The target is a YgjP-like metallopeptidase domain-containing protein from unclassified Ignavibacteria.

Target sequence: MKVENRDIKYPRIELRTGQLHFILPMNMQYHPIMDKYEYWITEKKNEINKALKHAEKLKLHSRNQEEVKVLINKLIDEYSSEYSIVVNRIVLRKLISKWGSCSSQGSLTFNKMLTYLRDHHFRYVVFHELIHLIERKHTHKYWSLISEKFPDYKEIENELLSYWFLINKKGKR

Starting nanobody, numbered sequentially along the chain: QVQLQESGGGLVQAGGSLRLSCAVSGIIFSLYDMYWYRQAPGKQRELVAIITTRNRQFYADSAKGRFTISRDNTKNTVYLQMDNLKPEDTAVYYCNAQGGYSNYWGQGTQVTVSS

Folding the sequences together gives this model.
Amino acid sequence: MKVENRDIKYPRIELRTGQLHFILPMNMQYHPIMDKYEYWITEKKNEINKALKHAEKLKLHSRNQEEVKVLINKLIDEYSSEYSIVVNRIVLRKLISKWGSCSSQGSLTFNKMLTYLRDHHFRYVVFHELIHLIERKHTHKYWSLISEKFPDYKEIENELLSYWFLINKKGKR
Amino acid sequence: QVQLQESGGGLVQAGGSLRLSCAVSGIIFSLYDMYWYRQAPGKQRELVAIITTRNRQFYADSAKGRFTISRDNTKNTVYLQMDNLKPEDTAVYYCNAQGGYSNYWGQGTQVTVSS
């Protein structure tokens, strides 16, 4: 658990690299925030510990970045045809806190760390970002579309957190 | 039992051509995307080409313009036509079938390109 003070108006609690980070205004004390959000903090610590323990059971895949790009293009071709979606641009880059993103102008960005995911989770991330081109927010309709293709999406989401921890723990080499 | 059997490898001079074949049995071939991978000694296995069940083709940059993947669903066979071969194309070439949650590999065929 880490605490830092910044020139901001409101406190934030973030999950970074398997640790809780408290980002506080310059004049705010840490202890009142802990008491106010004690249940939420304890619940998040438990979720992190479960994901870290599960990550010990995961094996990392290994692909070169050219293969990642080819596979993304193949999956986008397949899914966009199936759902009649237009994709304007596909970008592969390092992302600090997410597996991918979708712009309002139809650009999809994917994290280079996809190279480490097993095929099922790789496919899920690509589909997850593609559906944002027709459902921008995580509405009930969004998850209905997701669940039609990936009925196990809740388990995939939990394992993606475990992959995130495993990859970032080993990425210091 | 599922079998993927590659053939057509061998020794060829730089600038030459080879056609690899992969005969597939034990699955409904038309339901599988077909892949070619290659692995040179001491290197990571790398993707070369994909042909989907809808006959869409995807290539690694190293293969574009020189290699052509195709499939014949009546013969349960996937092909890799390799033209203008270079010494850096020397590797064991593997056929791979993916469908649903299934992933099957062949034993590989050696391709050696001499200068």

All structures and binding effects here are computed from modelled interfaces rather than measured.

## Step 1: Tyr35 and Phe58

What happens when the nanobody's Tyr35 changes to Lys in CDR1 and its Phe58 to Leu in CDR2? The variant is predicted to bind far more weakly. Tyr35 originally hydrogen-bonds to the target's Lys74, while Phe58 rests against Asn73, Lys74 and Asp77 on the same helix. The variant cannot be placed reliably. Lys35 may repel Lys74, and leucine lacks a flat ring, but the effects cannot be separated.

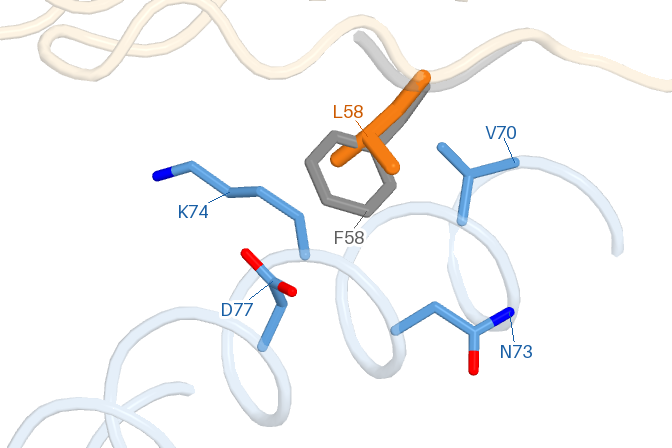
Phe58 to Leu, overlaid on the earlier pose by target Val70, Asn73, Lys74 and Asp77, with the old side chain gray, the new orange and target residues blue. Dashes in these pictures mark polar contacts in a single prediction; the text goes by what most predictions agree on, which may be fewer bonds.

## Step 2: Tyr35 and Tyr59

How does the design fare with Tyr35 to Trp and, in CDR2, Tyr59 to Phe? It ranks much lower. Trp35 lies against the target's Leu71 and Lys74 but loses the hydrogen bond to Lys74. Position 59 only grazes target Val70 with either ring, so Trp35 is the likelier cause, though it is not tested alone.

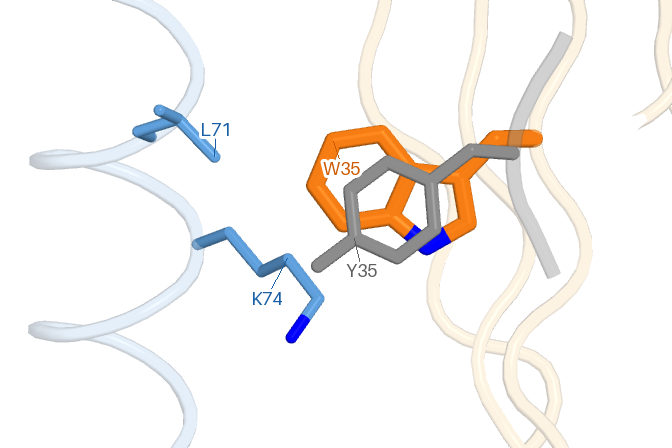
Tyr35 to Trp, with target Leu71 and Lys74.

## Step 3: Phe58

What does Phe58 to Pro do by itself? The modelled interface deteriorates sharply, leaving no dependable binding arrangement. Proline probably cannot cover the target's Asn73, Lys74 and Asp77 as the phenyl ring does, and it may distort the nanobody's backbone.

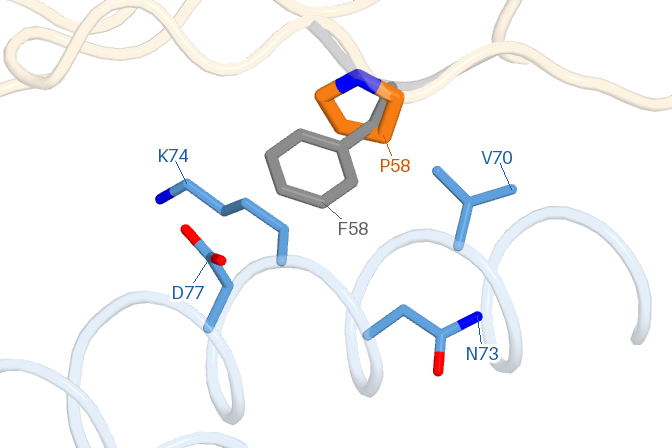
Phe58 to Pro, overlaid on the earlier pose by target Val70, Asn73, Lys74 and Asp77.

## Step 4: Asp33

What follows from Asp33 to Phe in CDR1? This is predicted to impair binding severely. Asp33 forms a salt bridge with the target's Lys74, despite lying near the similarly charged Glu78. With phenylalanine, the nanobody's position becomes uncertain. The salt bridge seems worth more than relief from that repulsion, although the ring's bulk may also matter.

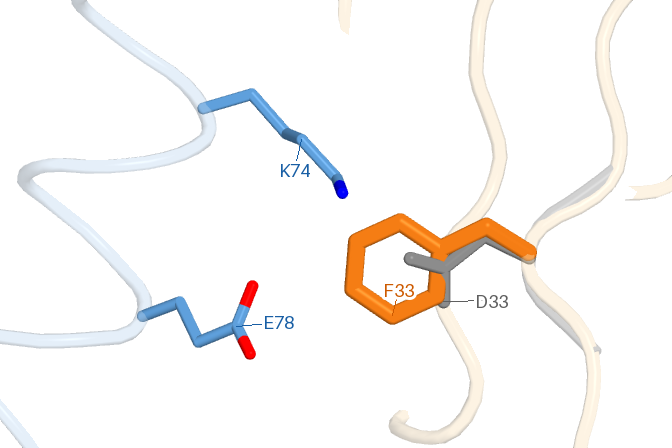
Asp33 to Phe, overlaid on the earlier pose by target Lys74 and Glu78.

## Step 5: Arg56 and Phe58

How do Arg56 to Thr and Phe58 to Tyr work together in CDR2? The pair underperforms in silico, and the starting design remains the current lead. Arg56's salt bridge to the target's Asp77 disappears, and threonine finds no lasting partner. Tyr58 still lies against Lys74 and Asp77 and adds a hydrogen bond to Asp77, which may only partly replace the charge pair.

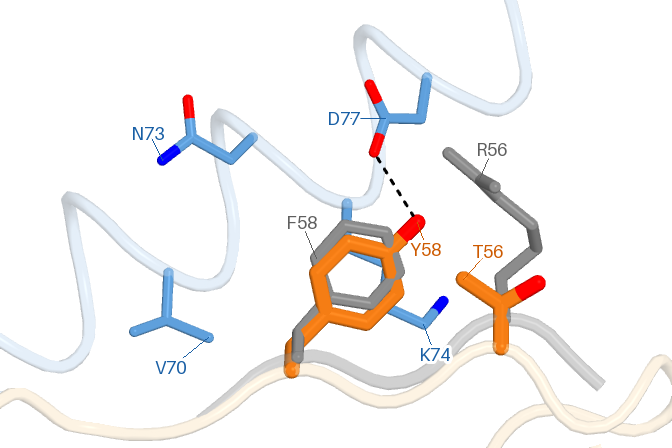
Phe58 to Tyr and Arg56 to Thr, with target Val70, Asn73, Lys74 and Asp77.

## Step 6: Tyr101

What comes of Tyr101 to Arg in CDR3? It is predicted to improve binding, and this variant becomes the current lead. Tyrosine simply leans on the target's His120. Arginine keeps that contact, hydrogen-bonds to His120 and forms a salt bridge with Asp152 in a target loop. These gains apparently outweigh the nearby positive charge of target Arg118.

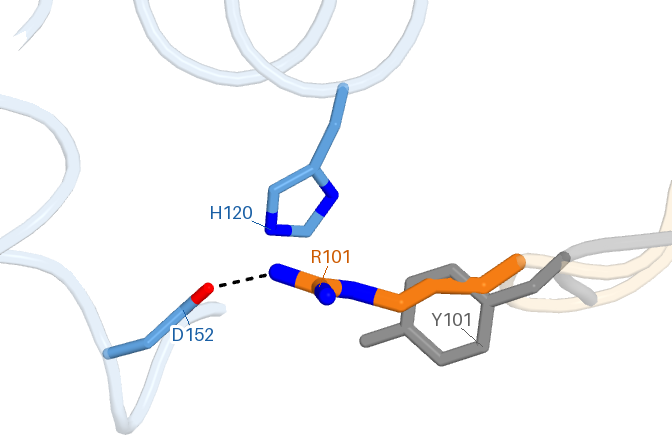
Tyr101 to Arg, with target His120 and Asp152.

## Step 7: Arg101

Where does Arg101 to Ile leave the design? It ranks lower than the current lead. Short and nonpolar, isoleucine keeps none of arginine's contacts with the target's His120 and Asp152, and the nanobody's Asn103 loses its hydrogen bond to target Asp119. New packing of nanobody Ile50 against target Val70 does not appear to compensate.

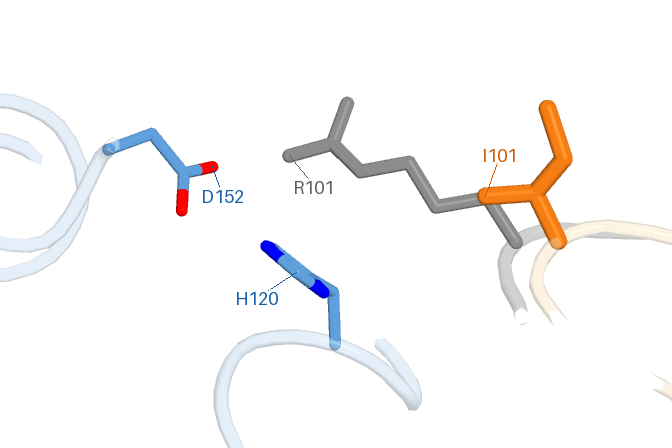
Arg101 to Ile, with target His120 and Asp152.

## Step 8: Asp33 and Ile50

What is the effect of Asp33 to Thr with Ile50 to Asn in CDR2? Predicted binding is much weaker, and no trustworthy pose emerges. Both original residues touch the target's Lys74, with Asp33 pairing with its charge and Ile50 supplying a nonpolar surface. Removing both kinds of support plausibly explains the result, but their shares are unknown.

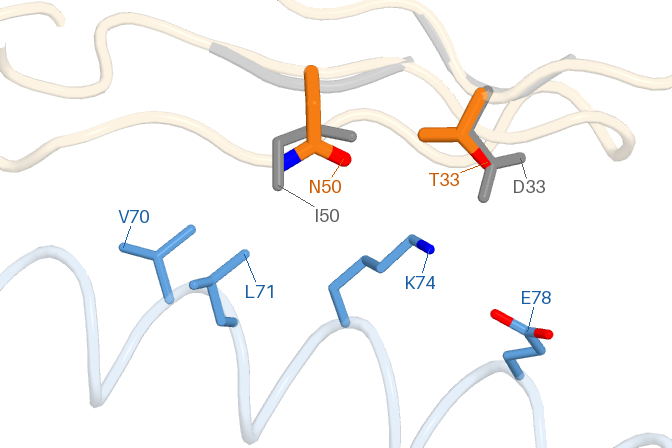
Asp33 to Thr and Ile50 to Asn, overlaid on the earlier pose by target Val70, Leu71, Lys74 and Glu78.

## Step 9: Tyr59

Does Tyr59 to Asn make a difference? The variant ranks about level with the current lead, which keeps its tyrosine. Tyr59 only brushes the target's Val70, and Asn59 brushes Glu66 and Val70. Nanobody Ile50 also gains packing against Val70, without evident benefit. Position 59 seems too peripheral to matter much.

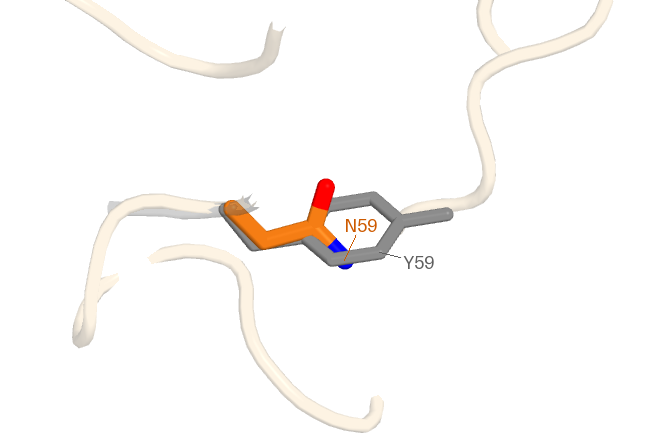
Tyr59 to Asn, with no target residue near enough to draw.

## Step 10: Tyr35 and Arg101

What about Tyr35 to Ser together with Arg101 to Lys? The modelled interface deteriorates greatly. Ser35 no longer reaches the target's Lys74, and Lys101, though still positive, holds neither His120 nor Asp152. The nanobody's Gln98 and Asn103 lose hydrogen bonds to target Arg123 and Asp119, and its Asp33 loses packing against Lys74.

Elsewhere, nanobody Asp61 gains a salt bridge to target Lys69, and Ile50 gains contact with Val70. Charge alone seems insufficient at position 101, but Ser35 confounds the comparison.

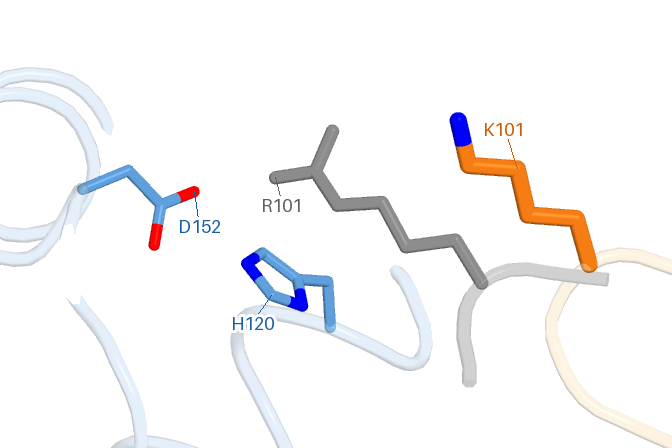
Arg101 to Lys, with target His120 and Asp152.

## Step 11: Arg54 and Phe58

How does CDR2 respond to Arg54 to Asn and Phe58 to Glu? The variant underperforms badly in silico and has no credible placement. In the current lead, Arg54 hydrogen-bonds to the target's Ser81, and Phe58 covers Lys74 and Asp77. Asparagine may be too short, and glutamate would put a negative charge near Asp77. Either could contribute.

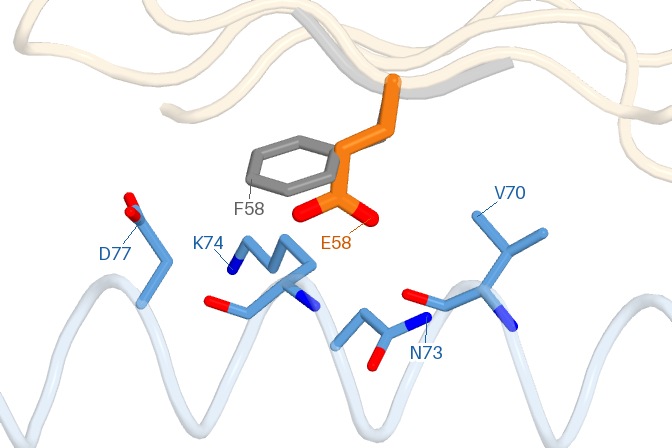
Phe58 to Glu, overlaid on the earlier pose by target Val70, Asn73, Lys74 and Asp77.

## Step 12: Phe58

What does a larger ring, Phe58 to Trp, bring? It is predicted to impair binding heavily. Phenylalanine's packing against the target's Lys74 and Asp77 gives way to an unresolved arrangement. Being aromatic is apparently not enough, perhaps because the indole is too large for the space.

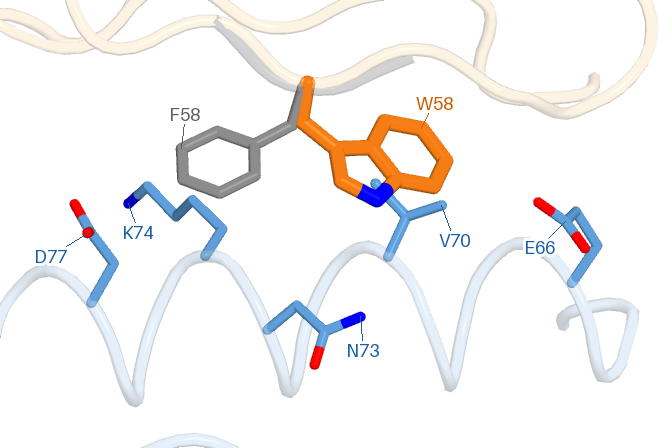
Phe58 to Trp, overlaid on the earlier pose by target Glu66, Val70, Asn73, Lys74 and Asp77.

## Step 13: Phe58

And what of removing the side chain, Phe58 to Gly? This variant ranks far lower, again without a reliable pose. Glycine has nothing to lay against the target's Lys74 and Asp77. Among the substitutions tried here, only tyrosine retains a defined complex, suggesting that the site favors a phenyl-sized ring.

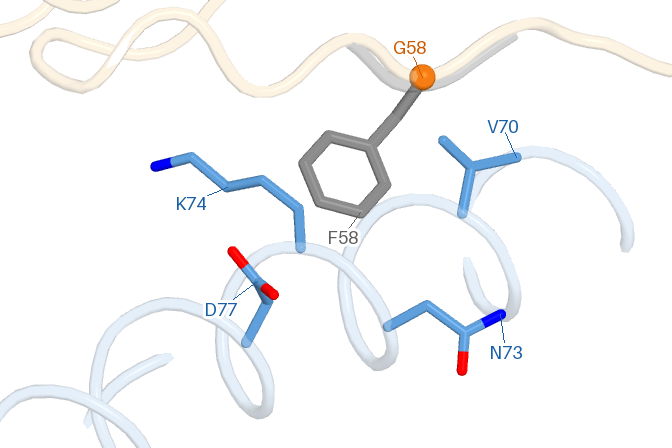
Phe58 to Gly, overlaid on the earlier pose by target Val70, Asn73, Lys74 and Asp77.

## Step 14: Gly99 and Ser102

What happens in CDR3 with Gly99 to Lys and Ser102 to Gly? The variant is predicted to bind more tightly and becomes the current lead, carrying both substitutions alongside Arg101. Neither original residue engages the target consistently, nor does Gly102, and Lys99 only skims target Arg123.

The gains appear in their neighbors. Nanobody Gln98 now rests against and hydrogen-bonds to target Asp119, and the Gly100 backbone hydrogen-bonds to target His120. Meanwhile, Arg101 loses its hydrogen bond to His120, and Asp33 its packing against Lys74. The loop may settle into a better shape, but neither substitution can be credited alone.

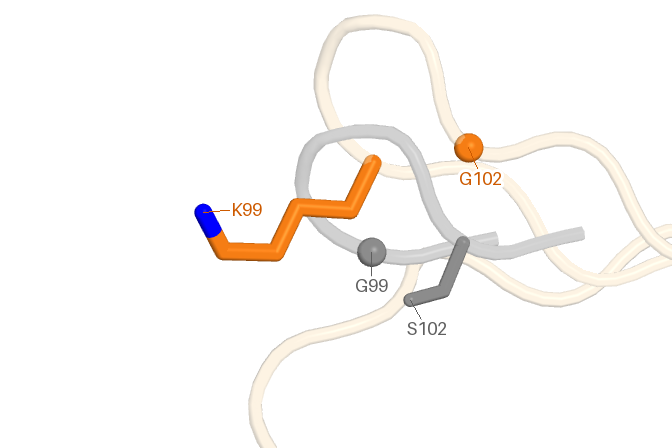
Gly99 to Lys and Ser102 to Gly, with no target residue near enough to draw.

## Step 15: Arg56

How does Arg56 to His compare? It ranks much lower, and the complex can no longer be modelled with confidence. Histidine is shorter and mostly uncharged, so it is unlikely to reproduce arginine's salt bridge to the target's Asp77. The milder decline with Thr56 may reflect the accompanying Tyr58 hydrogen bond to Asp77.

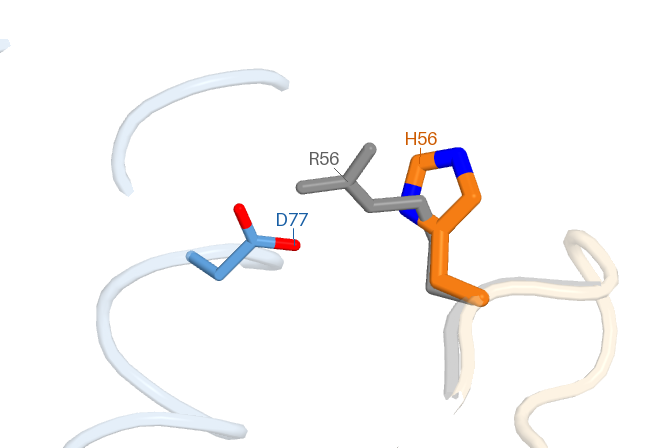
Arg56 to His, overlaid on the earlier pose by target Asp77.

## Step 16: Tyr59

What does Tyr59 to Trp change? Predicted binding is essentially unchanged, and the current lead stands. Tryptophan, like tyrosine, makes only glancing contact with the target's Val70, consistent with a position at the interface's edge.

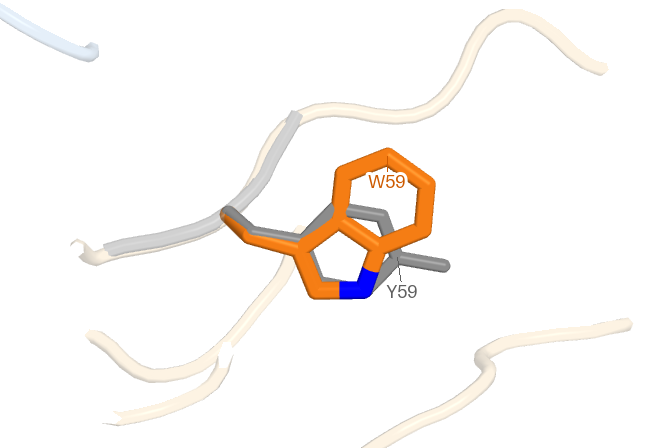
Tyr59 to Trp, with no target residue near enough to draw.

## What this target wants

The best design comes from step 14 and combines Gly99 to Lys, Tyr101 to Arg and Ser102 to Gly. It ranks far higher than the start, with a confidently predicted interface.

Final sequence: QVQLQESGGGLVQAGGSLRLSCAVSGIIFSLYDMYWYRQAPGKQRELVAIITTRNRQFYADSAKGRFTISRDNTKNTVYLQMDNLKPEDTAVYYCNAQKGRGNYWGQGTQVTVSS

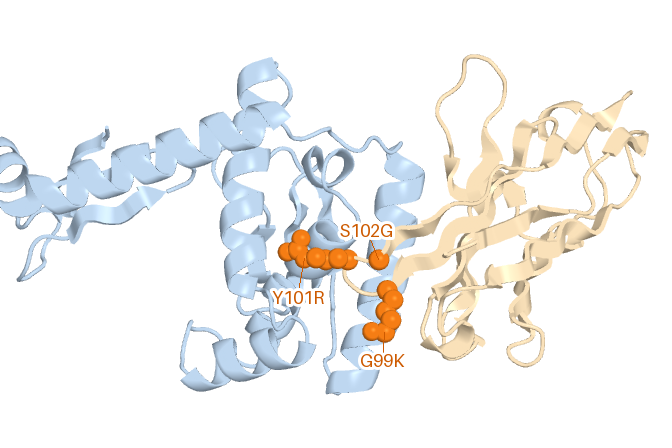
The whole final complex, with the target pale blue, the nanobody pale orange and side chains that differ from the start as orange spheres.

Along the target helix bearing Lys74 and Asp77, the predictions favor complementary charges and close packing. Nanobody Asp33 pairs with Lys74 and Arg56 with Asp77, while Ile50, Thr52 and the Phe58 ring lie against Lys74. Tyr35 appears worth keeping, although it is never changed alone and its hydrogen bond is absent from the final model. The framework residues Tyr37, Gln44, Leu47 and Asp61 contact the target between Ser62 and Val70, but remain untested.

In CDR3, the predictions favor a long, positive arginine at position 101, which finally rests on target His120 and forms salt bridges with Asp152 and Glu159. With Lys99 and Gly102 in place, Gln98, Asn103 and the Gly100 backbone supply hydrogen bonds across target Asp119, His120 and Arg123.

Position 59 tolerates both small polar and large aromatic side chains in the models. The predictions argue against removing the charges at nanobody positions 33, 56 and 101, and against replacing Phe58 with anything much smaller, bulkier or backbone-restricting.